# Fitting an antibody to a helix-turn-helix protein

An arginine projects from a helix in the middle of this binding site, offering a long hydrocarbon stem and a positively charged tip. More arginines, a histidine and threonines share the helix, with loops and strands to either side. The target is a helix-turn-helix type 11 domain-containing protein from Halobacteria, and the sequence may represent just one domain. The binder is an antibody Fv with heavy and light variable domains.

Target sequence: MTDEAGDRERDNKGQFTEAATDDEILATMRDAEFPAVTARWIADTLEVDRTTIHRRLETLQESGTVKRGKLSPRVVIWWLPEDR

Starting antibody: VH: DVQLQESGPSLVKPSQTLSLTCSVTGDSIKSNDWSWIRKFPGNRLEYMGYVDYSGKTGYNPSLKSRISITRDTSKNQYYLDLNSVTTEDTATYYCANGALAYWGQGTLVTVSA VL: DIVLTQSPATLSVTPGNSVSLSCRASQSVDDYLHWYQQKSHESPRLLIKFVDELESGIPSRFSGSGSGTDFTLSINSVETEDFGMYFCQQAFTSLWTFGGGTKLEIK

Predicted complex (target, then binder):
């Protein structure tokens, strides 16, 4: 496993056997090129299940750690409050 | 190669605590999320709750005063405790991973005097 | 809570014919809509994630469509092993919910 985003190695069971931590999700959002991202983008970047990423983001939003916005009926974005 | 298996009593008396164990083989539970689901007579499925990678839980609000989900990472097991059961808690109980892609075989628990 | 209403409750079909099963959500669940099959005495089996993403090992005669509040599971040329219960499930809100199910049975 490397320290750089996007170079992370995963075995056959990586998505099932290694859930993303809150710290990994937040770091991925901090390192993103744009200040707001989608759950799909985070899940693809971390190579983990999007259903569990969405649940994690909802929990983080409830604690005020991330913000949630709806750009359109079908597009939900997430961002870190300190990126203003 | 990941397998889940429910175990526990098949008969529980009203007012007692229903306690179930899910044993996970083929991988470690400490790096994932894990769920409990039940199916009532009449084919209604209910999501009961989960325990996440850090040990934090989320519960169905209808059960929140009675449910506890815990884990023992050294045994690679996680648990369901449902307090103060009534006959309405009679159901087949399933453990599953967080994404509901892998399920145990289910265990029928009957609540009866 | 998001209520998922599945229709019909029971669908009788002759093997070889095609069917469609409906799932309607009480409010938008975006694409966080999954489909499960449950045969007698078996655990639920994940068929389709995110409306239309077929799980590994699921036959291509299964497909999904829809968005927002209206979703469909389609089975082209039903086979005898396809009979059983079908459930939709939403994972959009903090409380995940299942539809009431459609029983697919031999005509």
């Amino acid at each position: 496993m490397t320290d750089e985003a996007g170079d992370r190695e995963r075995d056959n069971k990586g998505q099932f056997t290694e859930a993303a931590t809150d710290d990994e999700i937040l770091a991925t959002m901090r390192d993103a090129e744009f200040p707001a991202v989608t759950a799909r983008w985070i899940a693809d970047t971390l190579e983990v299940d999007r259903t569990t990423i969405h649940r994690r983001l909802e929990t983080l939003q409830e604690s005020g750690t991330v913000k949630r916005g709806k750009l359109s009926p079908r597009v939900v974005i997430w961002w870190l409050p300190e990126d203003r | 190669d990941v397998q889940l298996q429910e175990s526990g009593p098949s008969l529980v008396k009203p007012s007692q605590t229903l306690s179930l164990t899910c044993s996970v083989t083929g991988d470690s539970i400490k790096s994932n999320d894990w769920s409990w689901i039940r199916k009532f007579p009449g084919n209604r499925l209910e999501y009961m709750g989960y325990v996440d990678y850090s040990g934090k839980t989320g519960y169905n609000p209808s059960l929140k005063s009675r449910i506890s989900i815990t884990r023992d990472t050294s045994k690679n097991q996680y648990y369901l405790d449902l307090n103060s059961v009534t006959t309405e808690d009679t159901a087949t109980y399933y453990c599953a991973n967080g994404a509901l892609a892998y399920w145990g075989q289910g265990t029928l628990v009957t609540v009866s005097a | 809570d998001i209520v998922l209403t599945q229709s019909p409750a029971t669908l009788s079909v002759t093997p070889g014919n095609s069917v469609s099963l409906s799932c309607r959500a009480s409010q938008s669940v975006d694409d966080y809509l999954h489909w499960y099959q449950q045969k007698s005495h078996e655990s639920p089996r994940l068929l389709i994630k995110f409306v239309d993403e077929l799980e590994s090992g699921i036959p291509s005669r299964f497909s999904g469509s829809g968005s927002g509040t209206d979703f469909t599971l389609s089975i082209n040329s039903v086979e005898t092993e396809d009979f059983g219960m079908y459930f939709c499930q939403q994972a959009f809100t903090s409380l995940w919910t299942f539809g009431g199910g459609t029983k697919l049975e031999i005509k």

All structures and binding effects described here are predicted by computation, not measured in a laboratory. Residues are numbered sequentially along each chain, without a standard antibody scheme. Each variant is built on, and compared with, the best design so far, called the incumbent.

The central arginine is target Arg55. At the start it is surrounded by heavy Asp33, Tyr47 and Tyr50 and light Trp96. The heavy chain also reaches the target loop around Ala19, while the light chain meets target Arg50, Thr51 and His54.

## Heavy Tyr102Phe

Heavy Tyr102Phe, in CDR-H3, leaves predicted binding about the same. The tyrosine has no persistent contact with the target. Without the hydroxyl, the ring settles against target Phe16, but elsewhere light Asp31 loses its salt bridge to target Arg40. The gain and loss may offset each other, and the starting design remains the incumbent.

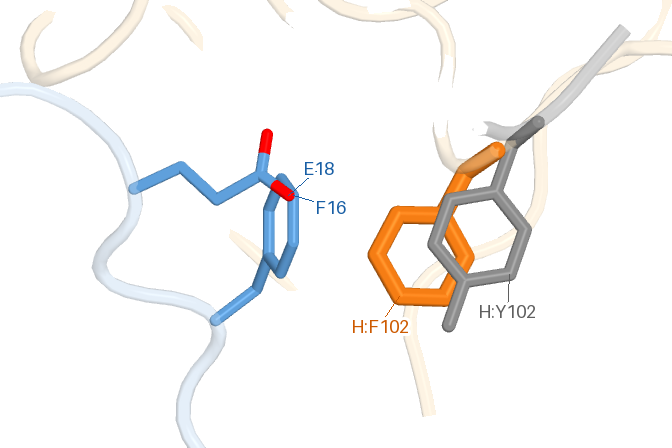
Heavy Tyr102Phe near target Phe16 and Glu18, with the old side chain in gray, the new one in orange and target residues in blue. Dashes in these pictures mark polar contacts in a single prediction; only those that persist from model to model count as bonds in the text.

## Heavy Asp33Arg

With heavy Asp33Arg, in CDR-H1, the modelled interaction gets much weaker. The aspartate forms salt bridges with target Arg55 and Arg56, whereas the variant cannot be placed reliably on the target. Reversing the charge presumably turns attraction into repulsion, and the longer side chain may also crowd the helix. Asp33 stays.

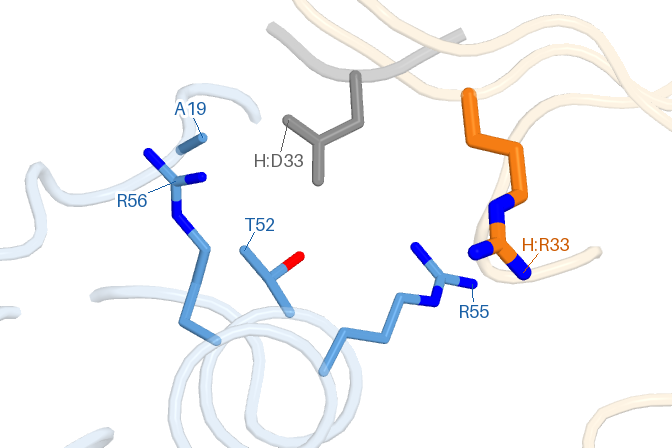
Heavy Asp33Arg with target Ala19, Thr52, Arg55 and Arg56.

## Heavy Tyr53Trp

Heavy Tyr53Trp, in CDR-H2, is predicted to bind worse. The tyrosine lies against target Thr21 and Arg56 and hydrogen-bonds to the backbone of target Asp22. Tryptophan keeps only the Arg56 contact, and the backbone hydrogen bond between heavy Ser31 and target Ala19 also disappears. The tyrosine's size and hydroxyl seem well matched to the gap between loop and helix, and it is retained.

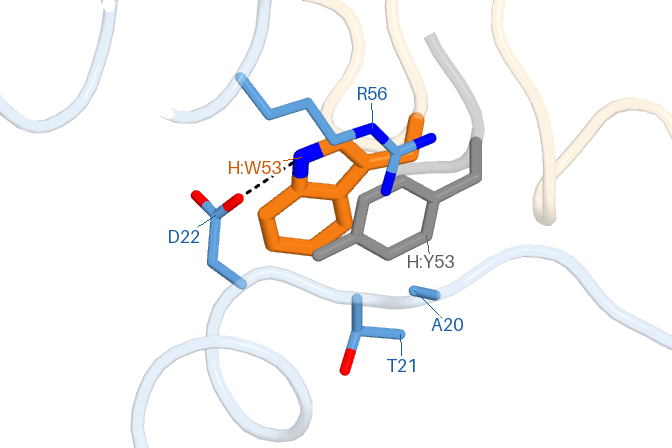
Heavy Tyr53Trp beside target Ala20, Thr21, Asp22 and Arg56.

## Heavy Tyr50Asp

Computed binding goes down with heavy Tyr50Asp, also in CDR-H2. The tyrosine ring rests against target Arg55, and the aspartate replaces that contact with a salt bridge. Opposite charges look like a natural match, but both must shed water to pair, and a short carboxylate covers little of an arginine. The ring is probably worth more than the bridge, and the incumbent stands.

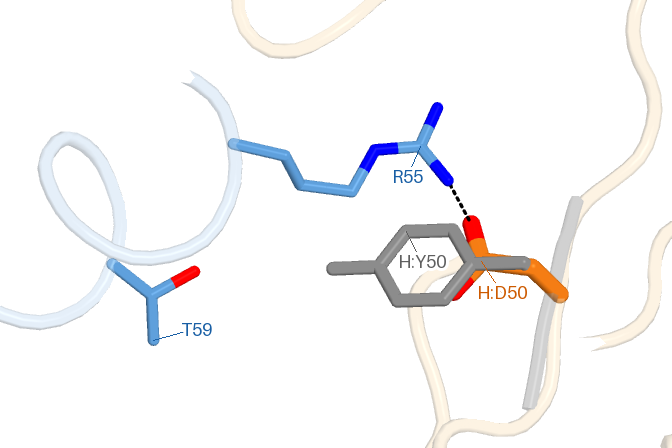
Heavy Tyr50Asp with target Arg55 and Thr59.

## Light Trp96Asp

Light Trp96Asp, in CDR-L3, is predicted to weaken binding. Tryptophan spreads across target Thr51 and Arg55. With aspartate there is no dependable model of the complex, so no new contacts can be described. Removing a broad aromatic surface from the middle of the interface is a plausible cause, and the substitution is dropped.

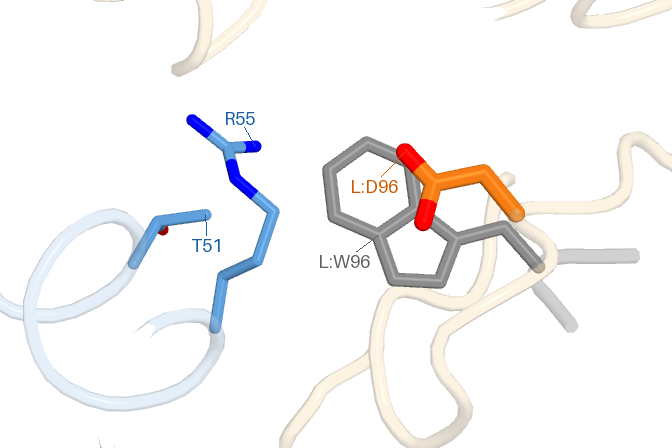
Light Trp96Asp next to target Thr51 and Arg55.

## Light Asp31Tyr

Light Asp31Tyr, in CDR-L1, is predicted to be damaging. The aspartate pairs with target Arg40 and Arg50, while the tyrosine gives up those salt bridges and leans on target Arg74. In this basic patch, negative charge appears more useful than a ring, so Asp31 is kept.

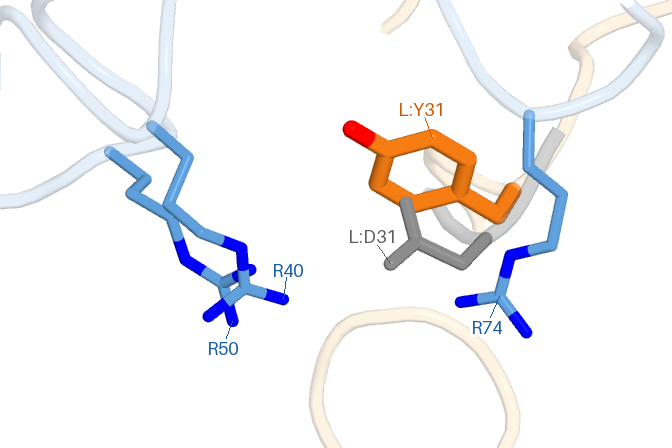
Light Asp31Tyr among target Arg40, Arg50 and Arg74.

## Heavy Ser31Leu

Heavy Ser31Leu, in CDR-H1, is predicted to be tolerated, with no clear gain. Serine binds target Ala19 backbone to backbone, and leucine preserves that hydrogen bond while touching target Glu18. Heavy Asn32 also gains a hydrogen bond to the Ala19 backbone. A main-chain bond can survive a change of side chain, which may explain the tolerance, though it is unclear why the added contacts bring no benefit. The incumbent is unchanged.

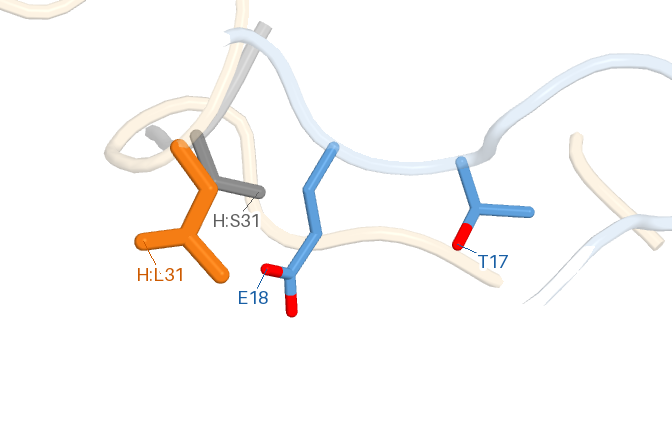
Heavy Ser31Leu alongside target Thr17 and Glu18.

## Light Trp96Tyr

Light Trp96Tyr is predicted to strengthen binding. Tyrosine gives up the tryptophan's contact with target Thr51, but stays against target Arg55 and adds a hydrogen bond to it. The neighbours adjust: heavy Ala99 now meets Thr51, and light Ser94 touches Arg55 and hydrogen-bonds to it through its own backbone, although light Phe92 loses its side-chain packing with target His54.

Taken with the aspartate variant, this suggests that position 96 needs a ring, and that a smaller ring with a hydroxyl fits more closely. This variant becomes the incumbent.

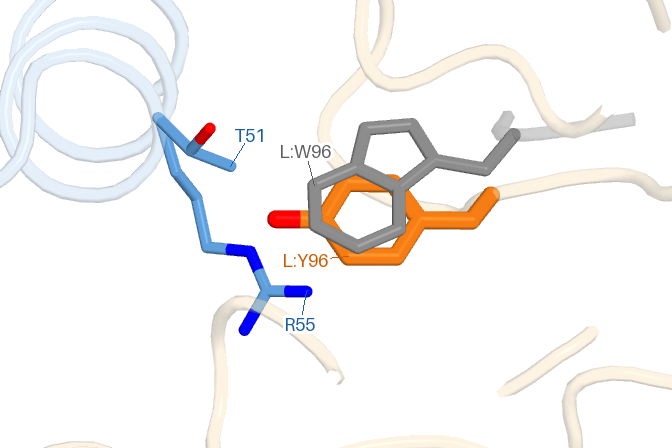
Light Trp96Tyr with target Thr51 and Arg55.

## Heavy Lys30Arg

Computed binding is essentially unchanged by heavy Lys30Arg, in CDR-H1. Neither side chain holds a lasting contact with the target, and the positive charge is conserved. A hydrogen bond that the incumbent makes between heavy Tyr102 and target Asp11 is lost, at no evident cost. The substitution is not carried forward here.

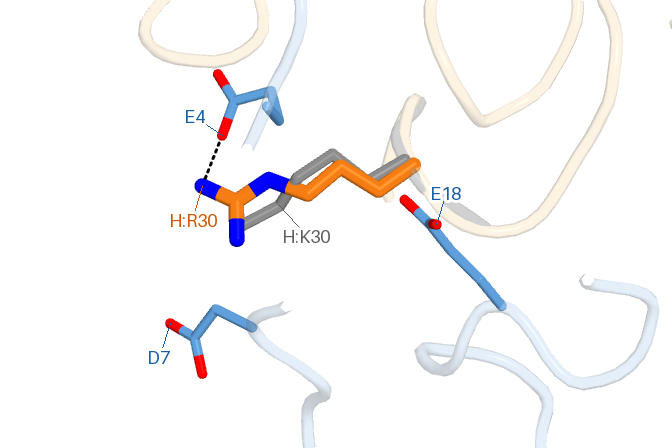
Heavy Lys30Arg near target Glu4, Asp7 and Glu18, with the old binder superimposed on the new pose.

## Light Asp30Tyr

The modelled interaction gets stronger with light Asp30Tyr, in CDR-L1. In the incumbent, the aspartate forms a salt bridge with target Lys70. Tyrosine instead lies along target Pro73, Arg74, Val75 and Val76, where a loop runs into a strand. Light Phe92 regains its packing with target His54, while light Lys49 loses a salt bridge to target Asp49.

Proline and valine offer nonpolar surface, and covering it probably outweighs the lost charge pairs. The same exchange is unfavorable at neighbouring position 31, which shows how local these preferences are. Tyr30 joins Tyr96 in the new incumbent.

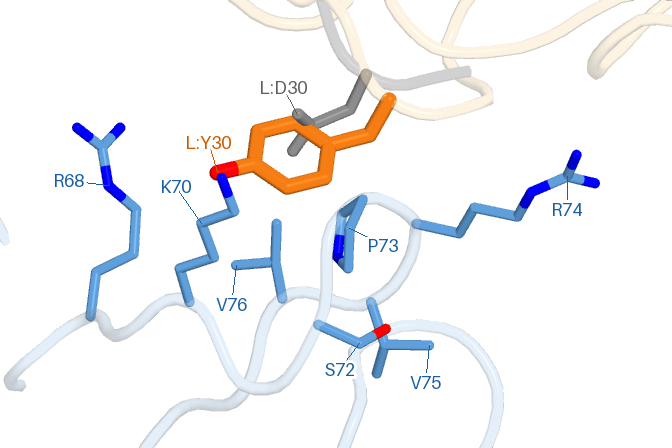
Light Asp30Tyr with target Arg68, Lys70 and the stretch from Ser72 to Val76.

## Light Tyr30Arg

Light Tyr30Arg is predicted to bind far worse. Of the surface the tyrosine covers, arginine reaches only target Val76, and the return of the salt bridge between light Lys49 and target Asp49 does not compensate. The variant sacrifices the ring and brings positive charge near target Lys70 and Arg74, and both changes probably contribute. Tyr30 remains.

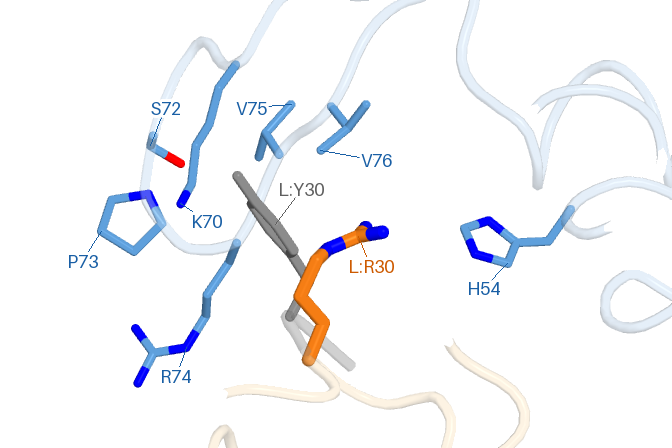
Light Tyr30Arg with target His54, Lys70 and the stretch from Ser72 to Val76.

## Heavy Lys30Arg with light Ala91Pro

Together, heavy Lys30Arg and light Ala91Pro are predicted to be advantageous. Where the lysine has no stable partner, heavy Arg30 now forms a salt bridge with target Glu18 and a backbone hydrogen bond with target Ala19. In CDR-L3, alanine only grazes target Thr51 and His54, whereas proline sits against Thr51 and may stiffen its own loop. Heavy Ser31 and Tyr53 gain contacts with target Glu18 and Ala19 respectively, and light Ser67 loses a hydrogen bond to target Arg74.

Lys30Arg alone is neutral in an earlier incumbent, and Ala91Pro is never tested alone, so the gain belongs to the pair. Both enter the new incumbent.

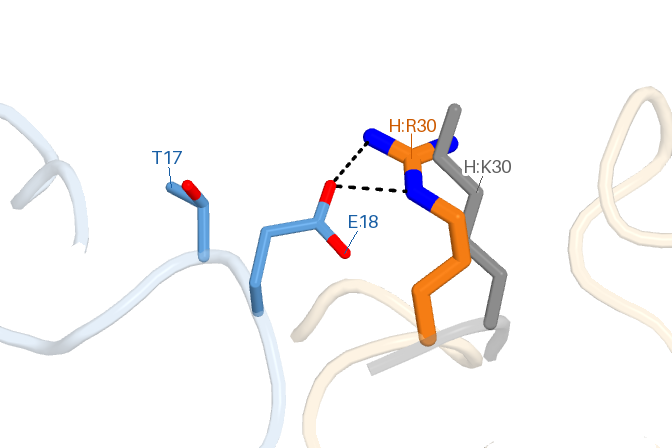
Heavy Lys30Arg beside target Thr17 and Glu18, with the old binder superimposed on the new pose.

## Heavy Ser31Asp with heavy Asp33Tyr

Computed binding falls sharply when heavy Ser31Asp is combined with heavy Asp33Tyr. In the incumbent, Ser31 touches target Thr17 and Glu18, and Asp33 forms a salt bridge with target Arg56. The variant has no trustworthy bound arrangement. Losing the acid at 33 would fit the Asp33Arg result, but a new acid at 31 could also repel Glu18. The effects cannot be separated, and neither substitution is kept.

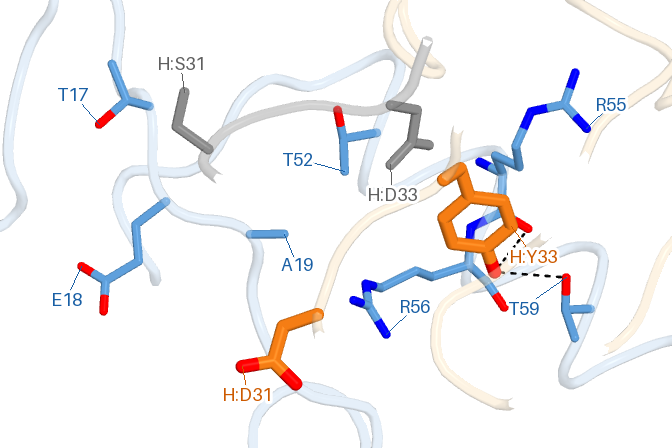
Heavy Ser31Asp and Asp33Tyr with target Thr17, Glu18, Ala19, Thr52, Arg55, Arg56 and Thr59.

## Heavy Tyr50Gln

Heavy Tyr50Gln is predicted to weaken binding. Like tyrosine, glutamine lies against target Arg55, and it adds a hydrogen bond. However, heavy Arg30 and Tyr53 lose contacts with target Ala19, and light Ser94 no longer packs against Arg55. Since neither aspartate nor glutamine matches tyrosine, the rigid ring may help hold the surrounding interface in place. The incumbent keeps it.

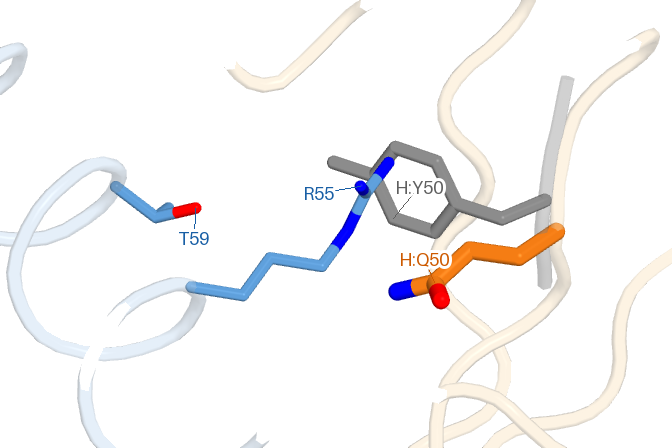
Heavy Tyr50Gln with target Arg55 and Thr59.

## Light Phe92Tyr

With light Phe92Tyr, in CDR-L3, the modelled interaction gets weaker. Phenylalanine lies against target His54 and Arg68, and its backbone hydrogen-bonds to His54. Tyrosine preserves the His54 contacts but exchanges packing with Arg68 for a hydrogen bond, and light Ser94 loses its packing with target Arg55. The hydroxyl may shift the loop slightly, at a cost its new bond does not repay. Phe92 is retained.

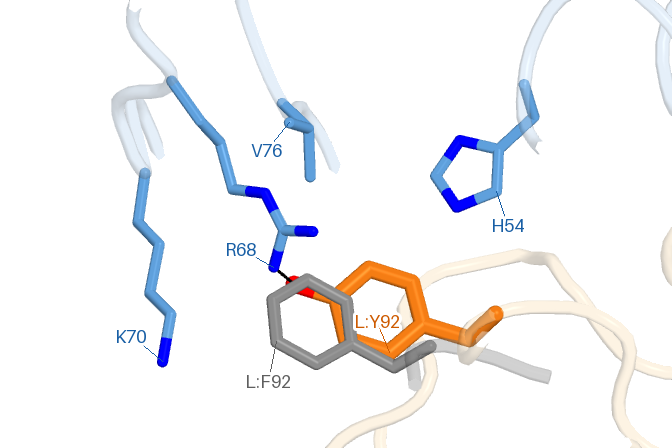
Light Phe92Tyr among target His54, Arg68, Lys70 and Val76.

## The resulting design

The best design overall carries heavy Lys30Arg and light Asp30Tyr, Ala91Pro and Trp96Tyr. It is predicted to bind far better than the starting antibody, although confidence in its modelled interface is only moderate.

Final antibody: VH: DVQLQESGPSLVKPSQTLSLTCSVTGDSIRSNDWSWIRKFPGNRLEYMGYVDYSGKTGYNPSLKSRISITRDTSKNQYYLDLNSVTTEDTATYYCANGALAYWGQGTLVTVSA VL: DIVLTQSPATLSVTPGNSVSLSCRASQSVYDYLHWYQQKSHESPRLLIKFVDELESGIPSRFSGSGSGTDFTLSINSVETEDFGMYFCQQPFTSLYTFGGGTKLEIK

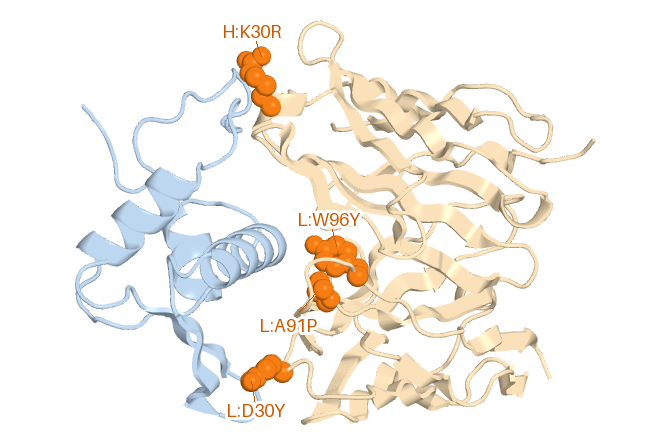
The whole final complex, with the target in pale blue, the binder in pale orange and side chains that differ from the start as orange spheres.

## What this target wants from a binder

At the centre, the predictions favor aromatic rings around target Arg55, with tyrosine at heavy 50 and light 96. Acids belong at heavy 33, facing target Arg56, and light 31, facing target Arg50. Toward the edges, the models favor tyrosine at heavy 53, reaching the backbone of target Asp22, and at light 30, covering the surface around target Val76. Phenylalanine suits light 92 beside target His54 and Arg68. Heavy Arg30 near target Glu18 and light Pro91 against target Thr51 are supported as a pair.

The predictions argue against positive charge at heavy 33 or light 30, a bulkier ring at heavy 53, and small polar replacements for the rings around Arg55. A new salt bridge or hydrogen bond is no guarantee of better computed binding, especially when it displaces a well-fitted ring.